What does a small protein do with a phenylalanine that a target holds out in a loop, ringed by greasy helix residues and a few polar ones? That ring is the landmark of the site discussed here. It belongs to a VapC family toxin, the toxin half of a type II toxin-antitoxin system, from Candidatus Thioglobus; the chain shown may be one domain of it. The binder is a minibinder built from helices. Every structure and every change in binding described below is computed by a model, and none of it is an experimental finding.

Target sequence: MVIALFDTNILIDYLNGRAEAKDTIERYDQIAISIISYMEVMVGVDQNNKKSVEDFLNSFQIFNFDEKMADEIVSARTSLSIKLPDAIILATARKYKATLITRNYKDFPENIKGVVIPYQLEN

Starting binder sequence: MNEKFKAQFENLMGLLDKLADKFGSEDFKEFKEFLKKKKEEGEDPFELFKEFAEFLEEMRDKF

Predicted complex (target, then binder):
């Protein structure tokens, strides 16, 4: 059983109506997001859309921070040279034994274990 | 929403302490004190986590 952890950009793509994001999310039976991604999406939401976006986000498992993640974050930053924001998300995925789904291909080493880049957009 | 994230503030404080130690960096300690001050000033947990996301982006290349 594979748990997919989606980064913020995949969520934004979905909310903007991108078929690529919808198709990607639908590939997985177990879907999750970090609490940071939840917060980042909700900050930008108009009052008219707030309910529907909350319903969407609440369909995901929401993975929380844990001080025990510190070793994973440091390892990602120092051993793999992954930037700090991405290191937090990758550490979250590894803590919960999830696969990180992101389109941020430039910030991850090629063929990194546990990271899937399902599509690319220009921008 | 606030109650869901209240316990996560304590987890965030613990994470910032651990990261400060492991990176040997004052930035995480300074940011922890900044967040504690904002919480004491009554800023809701939603905004506190937004501040954290912004901090991570500012520190993107630093460590």
């Amino acid at each position: 059983m594979v748990i997919a952890l989606f980064d913020t950009n995949i969520l934004i793509d979905y909310l903007n109506g991108r078929a690529e994001a919808k198709d990607t999310i639908e590939r997985y039976d177990q879907i999750a997001i970090s609490i940071i991604s939840y917060m980042e999406v909700m900050v930008g939401v108009d009052q008219n859309n707030k309910k529907s976006v909350e319903d969407f986000l609440n369909s995901f498992q929401i993975f929380n921070f844990d001080e025990k993640m510190a070793d994973e974050i440091v390892s990602a930053r120092t051993s793999l040279s992954i930037k700090l924001p991405d290191a937090i998300i990758l550490a979250t995925a590894r803590k919960y034994k999830a696969t990180l789904i992101t389109r941020n291909y430039k910030d991850f080493p090629e063929n990194i274990k546990g990271v899937v880049i399902p599509y690319q957009l220009e921008n | 929403m606030n109650e869901k994230f209240k316990a996560q503030f304590e987890n965030l404080m613990g994470l910032l302490d651990k990261l400060a130690d492991k990176f040997g960096s004052e930035d995480f300690k300074e940011f922890k004190e900044f967040l504690k001050k904002k919480k004491e000033e009554g800023e809701d947990p939603f905004e506190l986590f937004k501040e954290f996301a912004e901090f991570l982006e500012e520190m993107r290349d630093k460590f």

The landmark is target Phe65. In the starting model, binder Leu12, Phe49 and Phe52 lie against it, while the side chains of Gln8 and Asn11 hydrogen-bond to its backbone. Around it, helix 1 of the binder runs along target Ala70, Ile73 and Val74, and helix 3 covers Ile36, Met39, Met42 and Leu84. This starting design is the first incumbent, and each variant is compared with whichever incumbent stands at the time.

Q: Binder residue 22 lies on helix 1, near a target aspartate. What follows from the mutation lysine 22 to glutamate, which reverses the charge?

A: Predicted affinity stays about level, and the incumbent is kept. Lys22 rests on target Ala70, Asp71 and Val74 and forms a salt bridge with Asp71. Glu22 keeps only Val74 and sets a negative charge close to that negative aspartate. Such a swap ought to hurt, so the salt bridge probably carries little weight in this model.

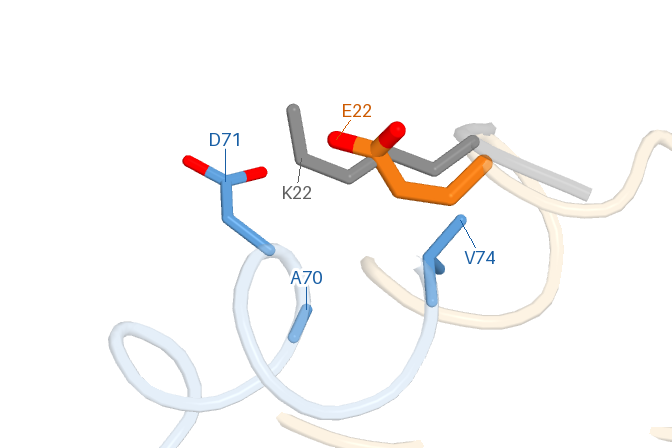
Lysine 22 to glutamate, with target Ala70, Asp71 and Val74; the old side chain is gray, the new one orange and the target's residues blue. In every panel, a dashed line is a polar contact in that particular model; the text goes by what most predictions agree on, which may be fewer bonds.

Q: Move to helix 3 and take two mutations together: phenylalanine 46 to leucine and phenylalanine 52 to tyrosine. Do the smaller side chain and the added hydroxyl matter?

A: Predicted affinity decreases plainly, so the incumbent stays. Phe46 sits on target Met39 and Met42, whereas Leu46 makes only light contact there and with Val43. Phe52 covers Ile36 and Phe65; Tyr52 keeps Ile36 alone. Leu56 also loses Pro85. A polar hydroxyl may suit this greasy patch poorly, but the pair was changed together and the blame cannot be divided.

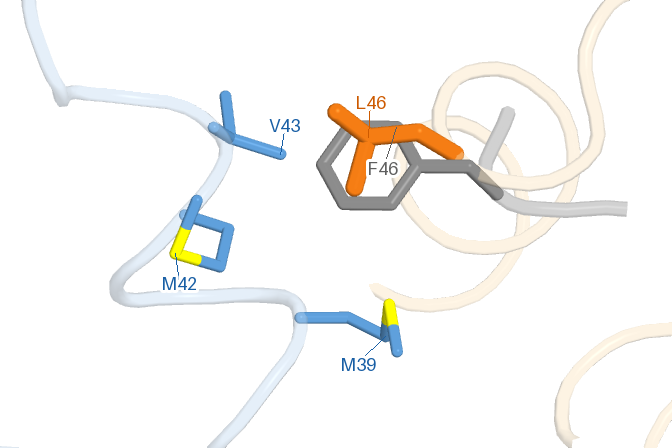
Phenylalanine 46 to leucine, with target Met39, Met42 and Val43.

Q: Now two leucines become polar: leucine 15 to asparagine on helix 1 and leucine 56 to histidine on helix 3. Can the site accept them?

A: Predicted affinity decreases sharply, and the incumbent is unchanged. Leu15 lies against target Glu67, Ala70 and Ile73, and Leu56 against Leu84, Pro85 and Ile88. For the variant, the model finds no placement it trusts, so there are no new contacts to read. The likely reason is that polar side chains replace greasy ones among mostly nonpolar neighbors, though which mutation does more harm is unknown.

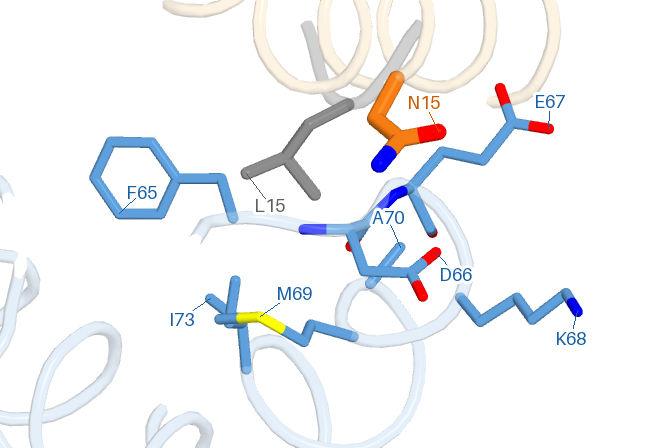
Leucine 15 to asparagine, laid onto the earlier design's pose, with target Phe65, Asp66, Glu67, Lys68, Met69, Ala70 and Ile73.

Q: Return to position 46 on helix 3, this time alone. What does phenylalanine 46 to proline do?

A: Predicted affinity is essentially unchanged, and the incumbent carries on. Phe46 touches target Met39 and Met42; Pro46 holds on to Met39 and gives up Met42. Since a much smaller side chain serves about as well, the aromatic ring is probably not essential here. That makes Tyr52 a stronger suspect in the earlier losing pair, without proving the case.

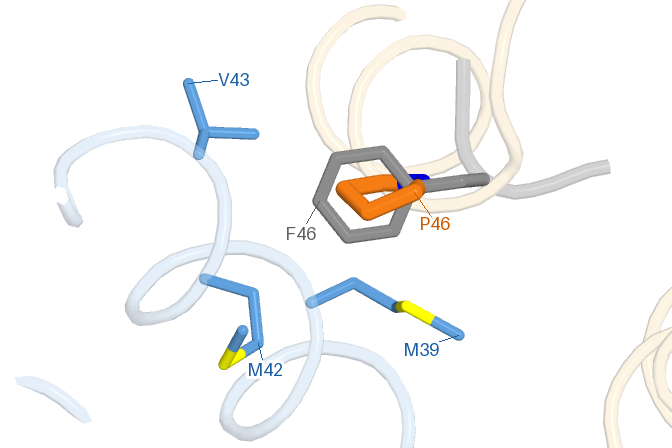
Phenylalanine 46 to proline, with target Met39, Met42 and Val43.

Q: Three mutations arrive at once: methionine 1 to leucine in the leading loop, glutamine 8 to leucine on helix 1, and leucine 56 to valine on helix 3. Where does the sum land?

A: Predicted affinity hardly moves, so the incumbent remains. Met1 had rested on target Tyr38, but Leu1 has no steady partner. Gln8 had touched Ile35 and Asn64 and hydrogen-bonded to the backbone of Phe65; Leu8 retains only Ile35. Val56 keeps all of Leu56's partners, Leu84, Pro85 and Ile88, as another greasy side chain might. Gains and losses may cancel, but the trio cannot show it.

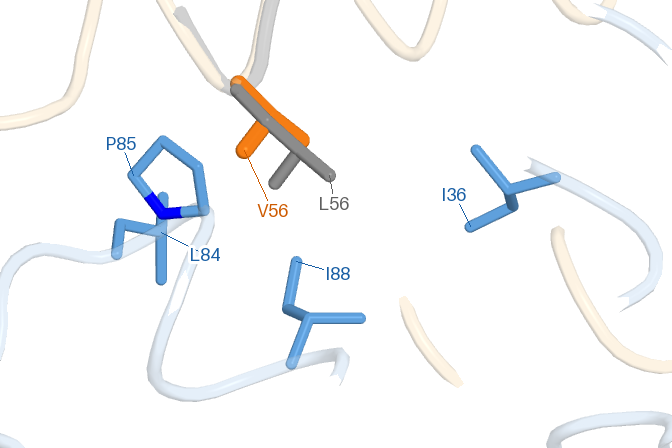
Leucine 56 to valine, with target Ile36, Leu84, Pro85 and Ile88.

Q: Position 19 is on the greasy face of helix 1. Does more bulk help, as in leucine 19 to phenylalanine?

A: Predicted affinity comes out about the same, and the incumbent is retained. Leu19 sits on target Ala70 and Ile73. Phe19 keeps both and reaches Leu84 and Ile88 as well. Elsewhere, however, Leu15 lets go of Ile73 and Lys22 of Ala70. The larger ring probably wins contacts of its own at its neighbors' expense.

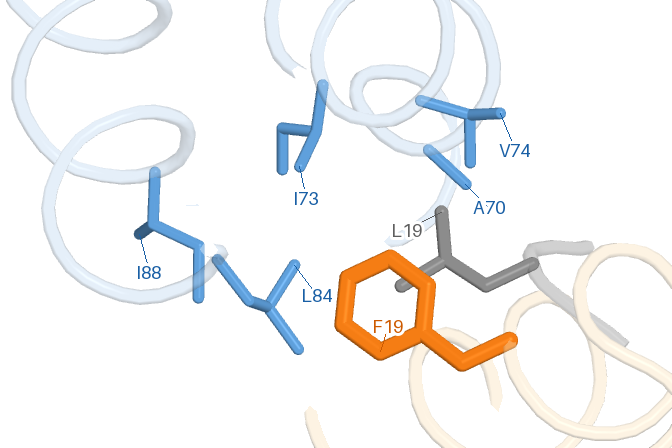
Leucine 19 to phenylalanine, with target Ala70, Ile73, Val74, Leu84 and Ile88.

Q: Two phenylalanines change together: phenylalanine 5 to tyrosine on helix 1 and phenylalanine 52 to asparagine on helix 3. How much polarity is tolerated?

A: Predicted affinity decreases by a large margin, and the incumbent holds its place. Phe5 had lain on target Met39, and Phe52 on Ile36 and Phe65. Once more the model offers no trustworthy placement for the variant. Replacing the ring at 52 with a small polar side chain is a plausible cause, given its nonpolar partners, but Tyr5 cannot be cleared.

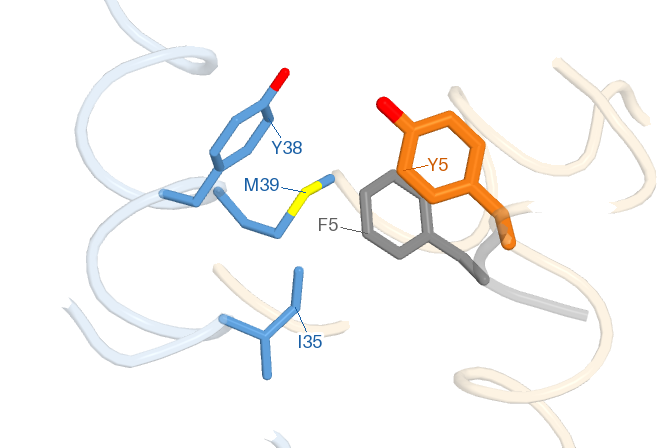
Phenylalanine 5 to tyrosine, with target Ile35, Tyr38 and Met39.

Q: Position 46 again, now with a long, flexible greasy side chain: phenylalanine 46 to methionine. Is it a fair trade?

A: It is, with predicted affinity about equal and the incumbent still in place. Phe46 touches target Met39 and Met42, and Met46 keeps Met42 only. Like proline before it, methionine gives up one partner at no visible cost, which again suggests that this position is forgiving.

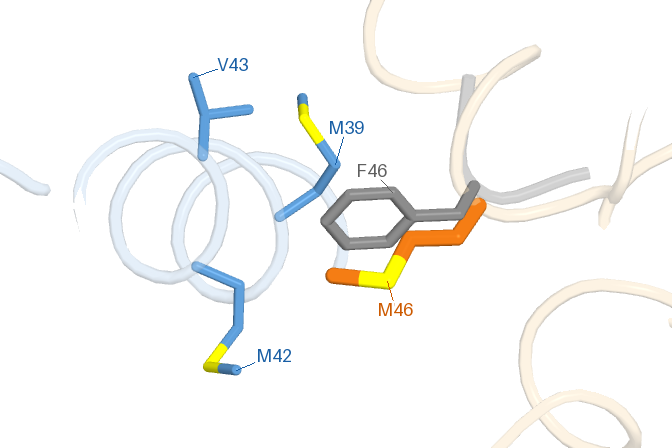
Phenylalanine 46 to methionine, with target Met39, Met42 and Val43.

Q: Two positions on helix 1 shrink together: asparagine 11 to serine and lysine 22 to threonine. What happens?

A: Predicted affinity decreases, though not drastically, and the incumbent stays. Asn11's side chain had hydrogen-bonded to the backbone of target Phe65; Ser11 only grazes Phe65, Asp66 and Glu67. Thr22 keeps Val74 but loses Ala70, Asp71 and the salt bridge. Serine may simply be too short to replace asparagine, yet threonine's share in the loss is not separated.

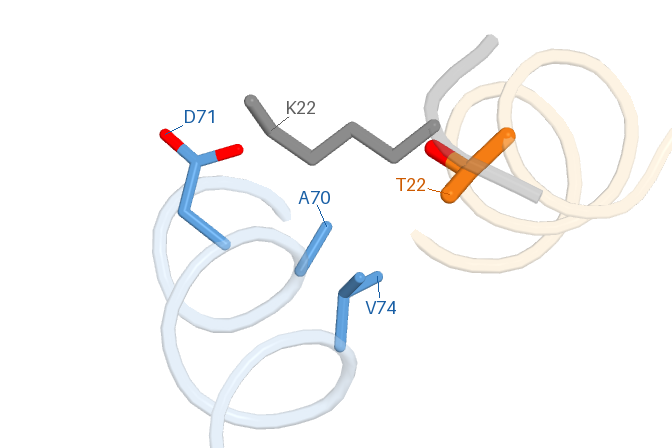
Lysine 22 to threonine, with target Ala70, Asp71 and Val74.

Q: What if position 22 gives up its side chain altogether, with lysine 22 to glycine as the only mutation?

A: Predicted affinity increases, and this variant becomes the new incumbent. Lys22's contacts with target Ala70 and Asp71 disappear, salt bridge included, and Gly22 only skims Val74. Elsewhere, Phe23 gains Leu84, and the backbone of binder Asp61 hydrogen-bonds to target Arg77. Removing the bulk may let neighbors settle better, but the contacts do not fully explain the gain, especially as glycine usually weakens a helix.

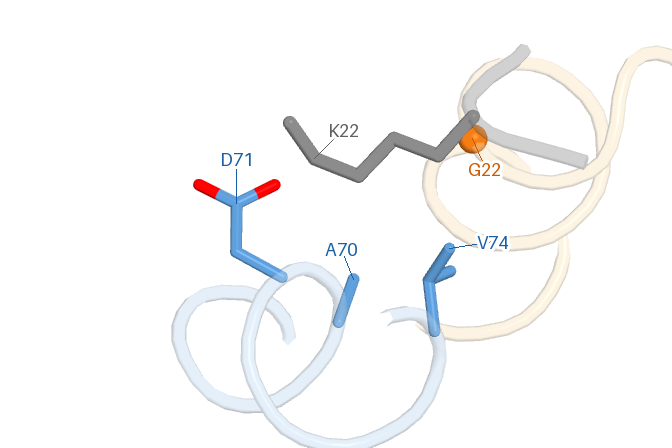
Lysine 22 to glycine, with target Ala70, Asp71 and Val74.

Q: Near the start of helix 1, a charged side chain becomes greasy: lysine 4 to leucine. Does it matter?

A: Predicted affinity shows no real change, so the glycine 22 design remains the incumbent. Lys4 had only light contact with target Ile35 and Ile62, while Leu4 settles firmly on Ile35. Greasy against greasy is sensible chemistry, but one modest contact at the edge is probably too little to register.

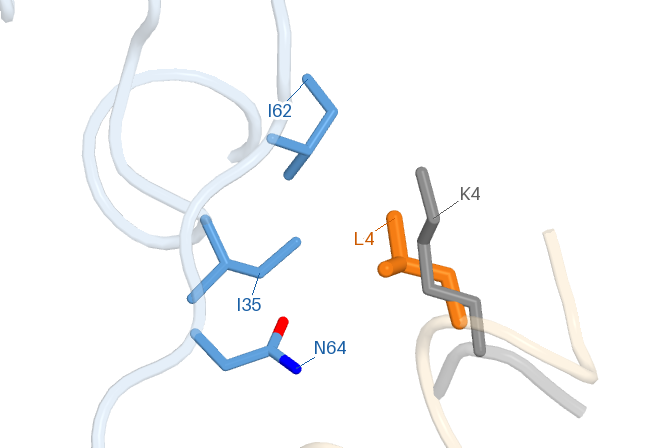
Lysine 4 to leucine, with target Ile35, Ile62 and Asn64.

Q: Three mutations come together: lysine 18 to alanine on helix 1, with glutamate 54 to isoleucine and leucine 56 to valine on helix 3. Which way does the balance tip?

A: Predicted affinity increases, and the triple variant is the new incumbent. Ala18 keeps target Glu67 and drops Ala70. Ile54 finds Val43, where Glu54 had no steady partner. Val56 keeps Leu84, Pro85 and Ile88 and adds Ile36. Against this, Asn11 loses its hydrogen bond to the backbone of Phe65. The extra greasy contact on helix 3 is a reasonable explanation, but credit belongs to the trio.

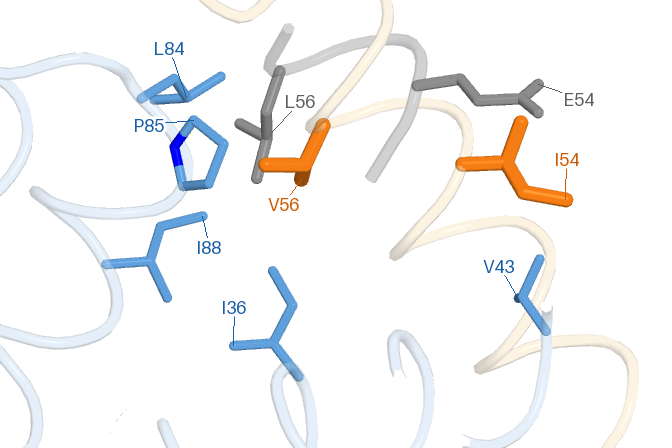
Leucine 56 to valine and glutamate 54 to isoleucine, with target Ile36, Val43, Leu84, Pro85 and Ile88.

Q: Position 49 on helix 3 faces the landmark phenylalanine. Can a ring be spared there, with phenylalanine 49 to leucine?

A: Yes: predicted affinity increases, and the variant takes over as incumbent. Phe49 had touched target Ile35, Met39 and Phe65; Leu49 keeps the last two. Asn11 recovers its hydrogen bond to the backbone of Phe65, and Phe23 adds Ile73, while Phe28 loses Leu84. A smaller greasy side chain probably leaves more room around Phe65.

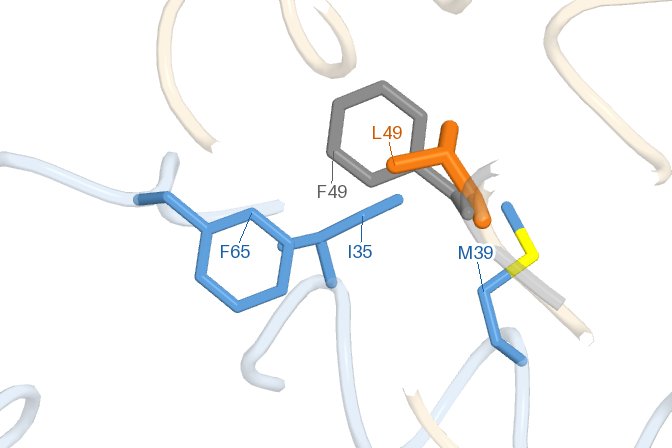
Phenylalanine 49 to leucine, with target Ile35, Met39 and Phe65.

Q: Consider leucine 15 to glutamate and glycine 22 to isoleucine on helix 1, joined by alanine 53 to tyrosine on helix 3. Do more contacts mean better binding?

A: Not here, since predicted affinity decreases heavily and the incumbent stands. Glu15 keeps target Phe65 and Glu67, loses Ile73, and hydrogen-bonds to the backbone of Lys68, Met69 and Ala70. Ile22 lies on Ala70 and Val74. Tyr53 trades Met39 for Ile36 and Val43 and keeps Glu40. A negative side chain beside Glu67 is one likely cost, but the three mutations are not separated.

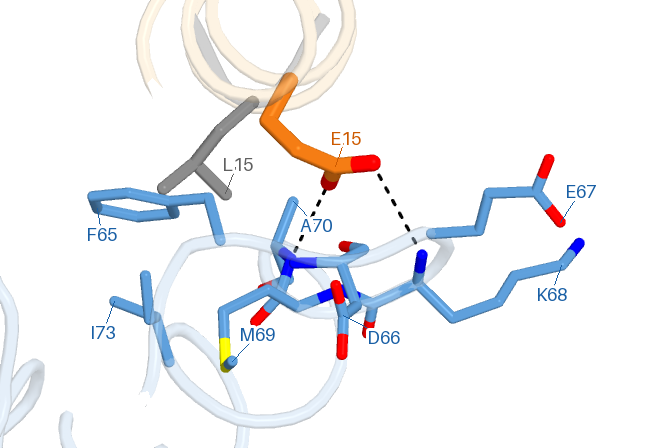
Leucine 15 to glutamate, with target Phe65, Asp66, Glu67, Lys68, Met69, Ala70 and Ile73.

Q: Lysine 4 to leucine returns, now on the improved incumbent. Does the new background change the answer?

A: No, predicted affinity is again about the same, and the incumbent is kept. Here Lys4 hydrogen-bonds to target Asn58, and Leu4 replaces that with a faint touch on Ile62 and Asn64. Met1 picks up Asn58 instead. That compensation may be why losing the hydrogen bond costs nothing visible.

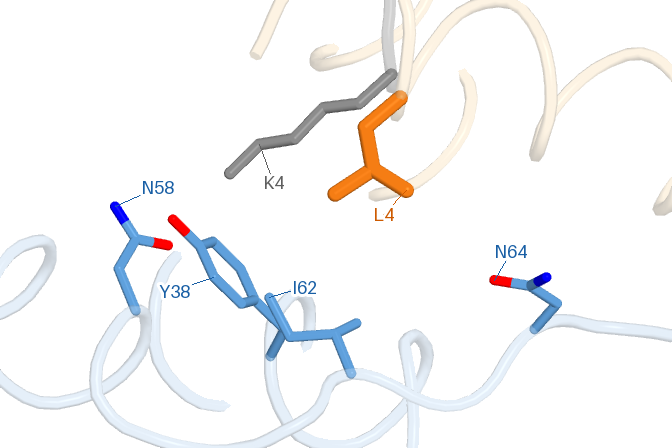
Lysine 4 to leucine, with target Tyr38, Asn58, Ile62 and Asn64.

Q: Keep that same mutation, lysine 4 to leucine, and add its helix 1 neighbor, glutamine 8 to asparagine. Does the pair behave differently?

A: It does: predicted affinity increases, and the pair becomes the incumbent. Leu4 now sits squarely on target Ile35 and Ile62. Asn8 keeps Gln8's contacts with Ile35 and Asn64 and both hydrogen bonds, to Asn64 and to the backbone of Phe65, and also touches Phe65 itself. Leucine 4 alone changed nothing on this background, so the gain depends on Asn8, either by itself or in partnership; asparagine alone is untested.

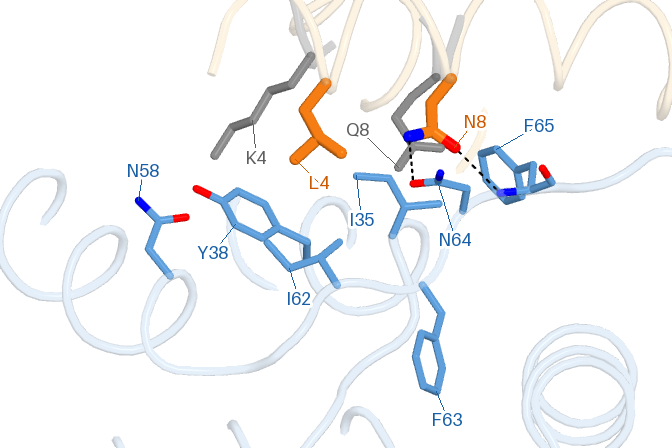
Glutamine 8 to asparagine and lysine 4 to leucine, with target Tyr38, Asn58, Ile62, Phe63, Asn64 and Phe65.

Q: Position 22 holds glycine. What does the mutation glycine 22 to phenylalanine bring?

A: Predicted affinity decreases steeply, and the incumbent keeps its place. Phe22 does cover target Val74, which Gly22 only skims. But Phe23 loses Thr78 and Leu84, and Leu15 loses Phe65, even as Leu15 gains Ile73 and Phe28 gains Leu84. A ring is probably too bulky for this spot and disturbs the neighbors.

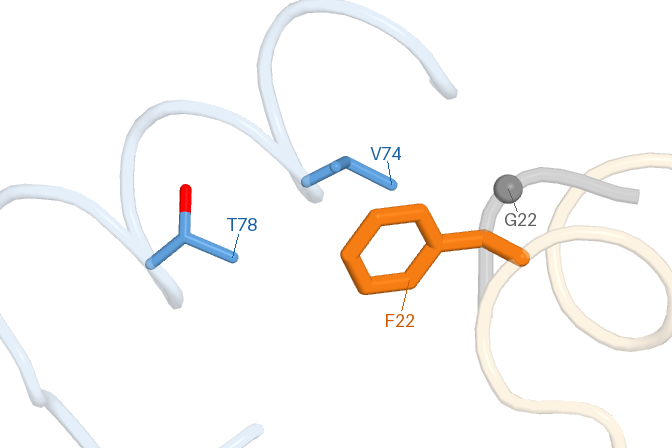
Glycine 22 to phenylalanine, with target Val74 and Thr78.

The best design overall is therefore the variant that joined leucine 4 and asparagine 8 to the earlier gains: alanine 18, glycine 22, leucine 49, isoleucine 54 and valine 56. Its predicted affinity is far above that of the starting design, and the model is confident of its interface.

Best binder sequence: MNELFKANFENLMGLLDALADGFGSEDFKEFKEFLKKKKEEGEDPFELLKEFAIFVEEMRDKF

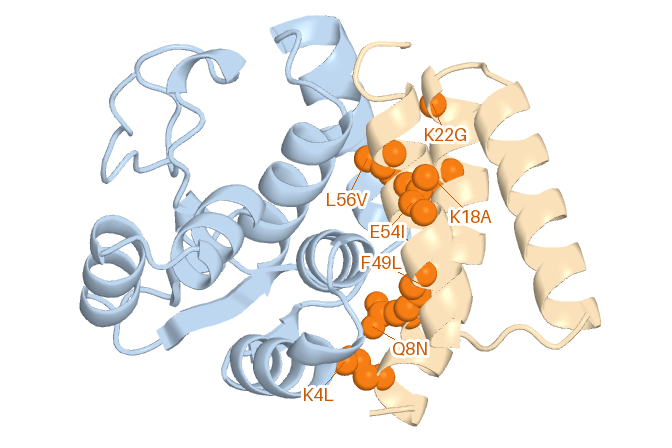
The whole final complex, target pale blue and binder pale orange, with the side chains that differ from the start as orange spheres.

What does this target want from a binder? Around target Phe65, the predictions favor greasy side chains combined with a few well-placed polar ones. Leu12, Leu15, Leu49 and Phe52 lie against it, while Asn8 and Asn11 hydrogen-bond to its backbone. At 49, leucine is favored over phenylalanine. At 52, phenylalanine is the safe choice, since tyrosine and asparagine appeared only in losing pairs. Serine at 11 also came in a losing pair, so asparagine is the cautious choice there.

Along target Ala70, Ile73 and Val74, helix 1 does best with leucine at 15 and either leucine or phenylalanine at 19. Asparagine and glutamate at 15 both belonged to variants that fell badly, always with company. Position 22 favors glycine: lysine and glutamate are matched below it, and phenylalanine is strongly disfavored.

On helix 3, valine at 56 suits Ile36, Leu84, Pro85 and Ile88, and isoleucine at 54 meets Val43, though their benefit was seen only in combination. Histidine at 56 is best avoided on present evidence. Position 46 tolerates proline or methionine in place of phenylalanine.

The broader lesson is to match greasy with greasy, to keep the polar contacts that reach the backbone of Phe65, and to distrust contact for its own sake. In these predictions a lost salt bridge can be harmless, and a larger side chain can cost more than it brings.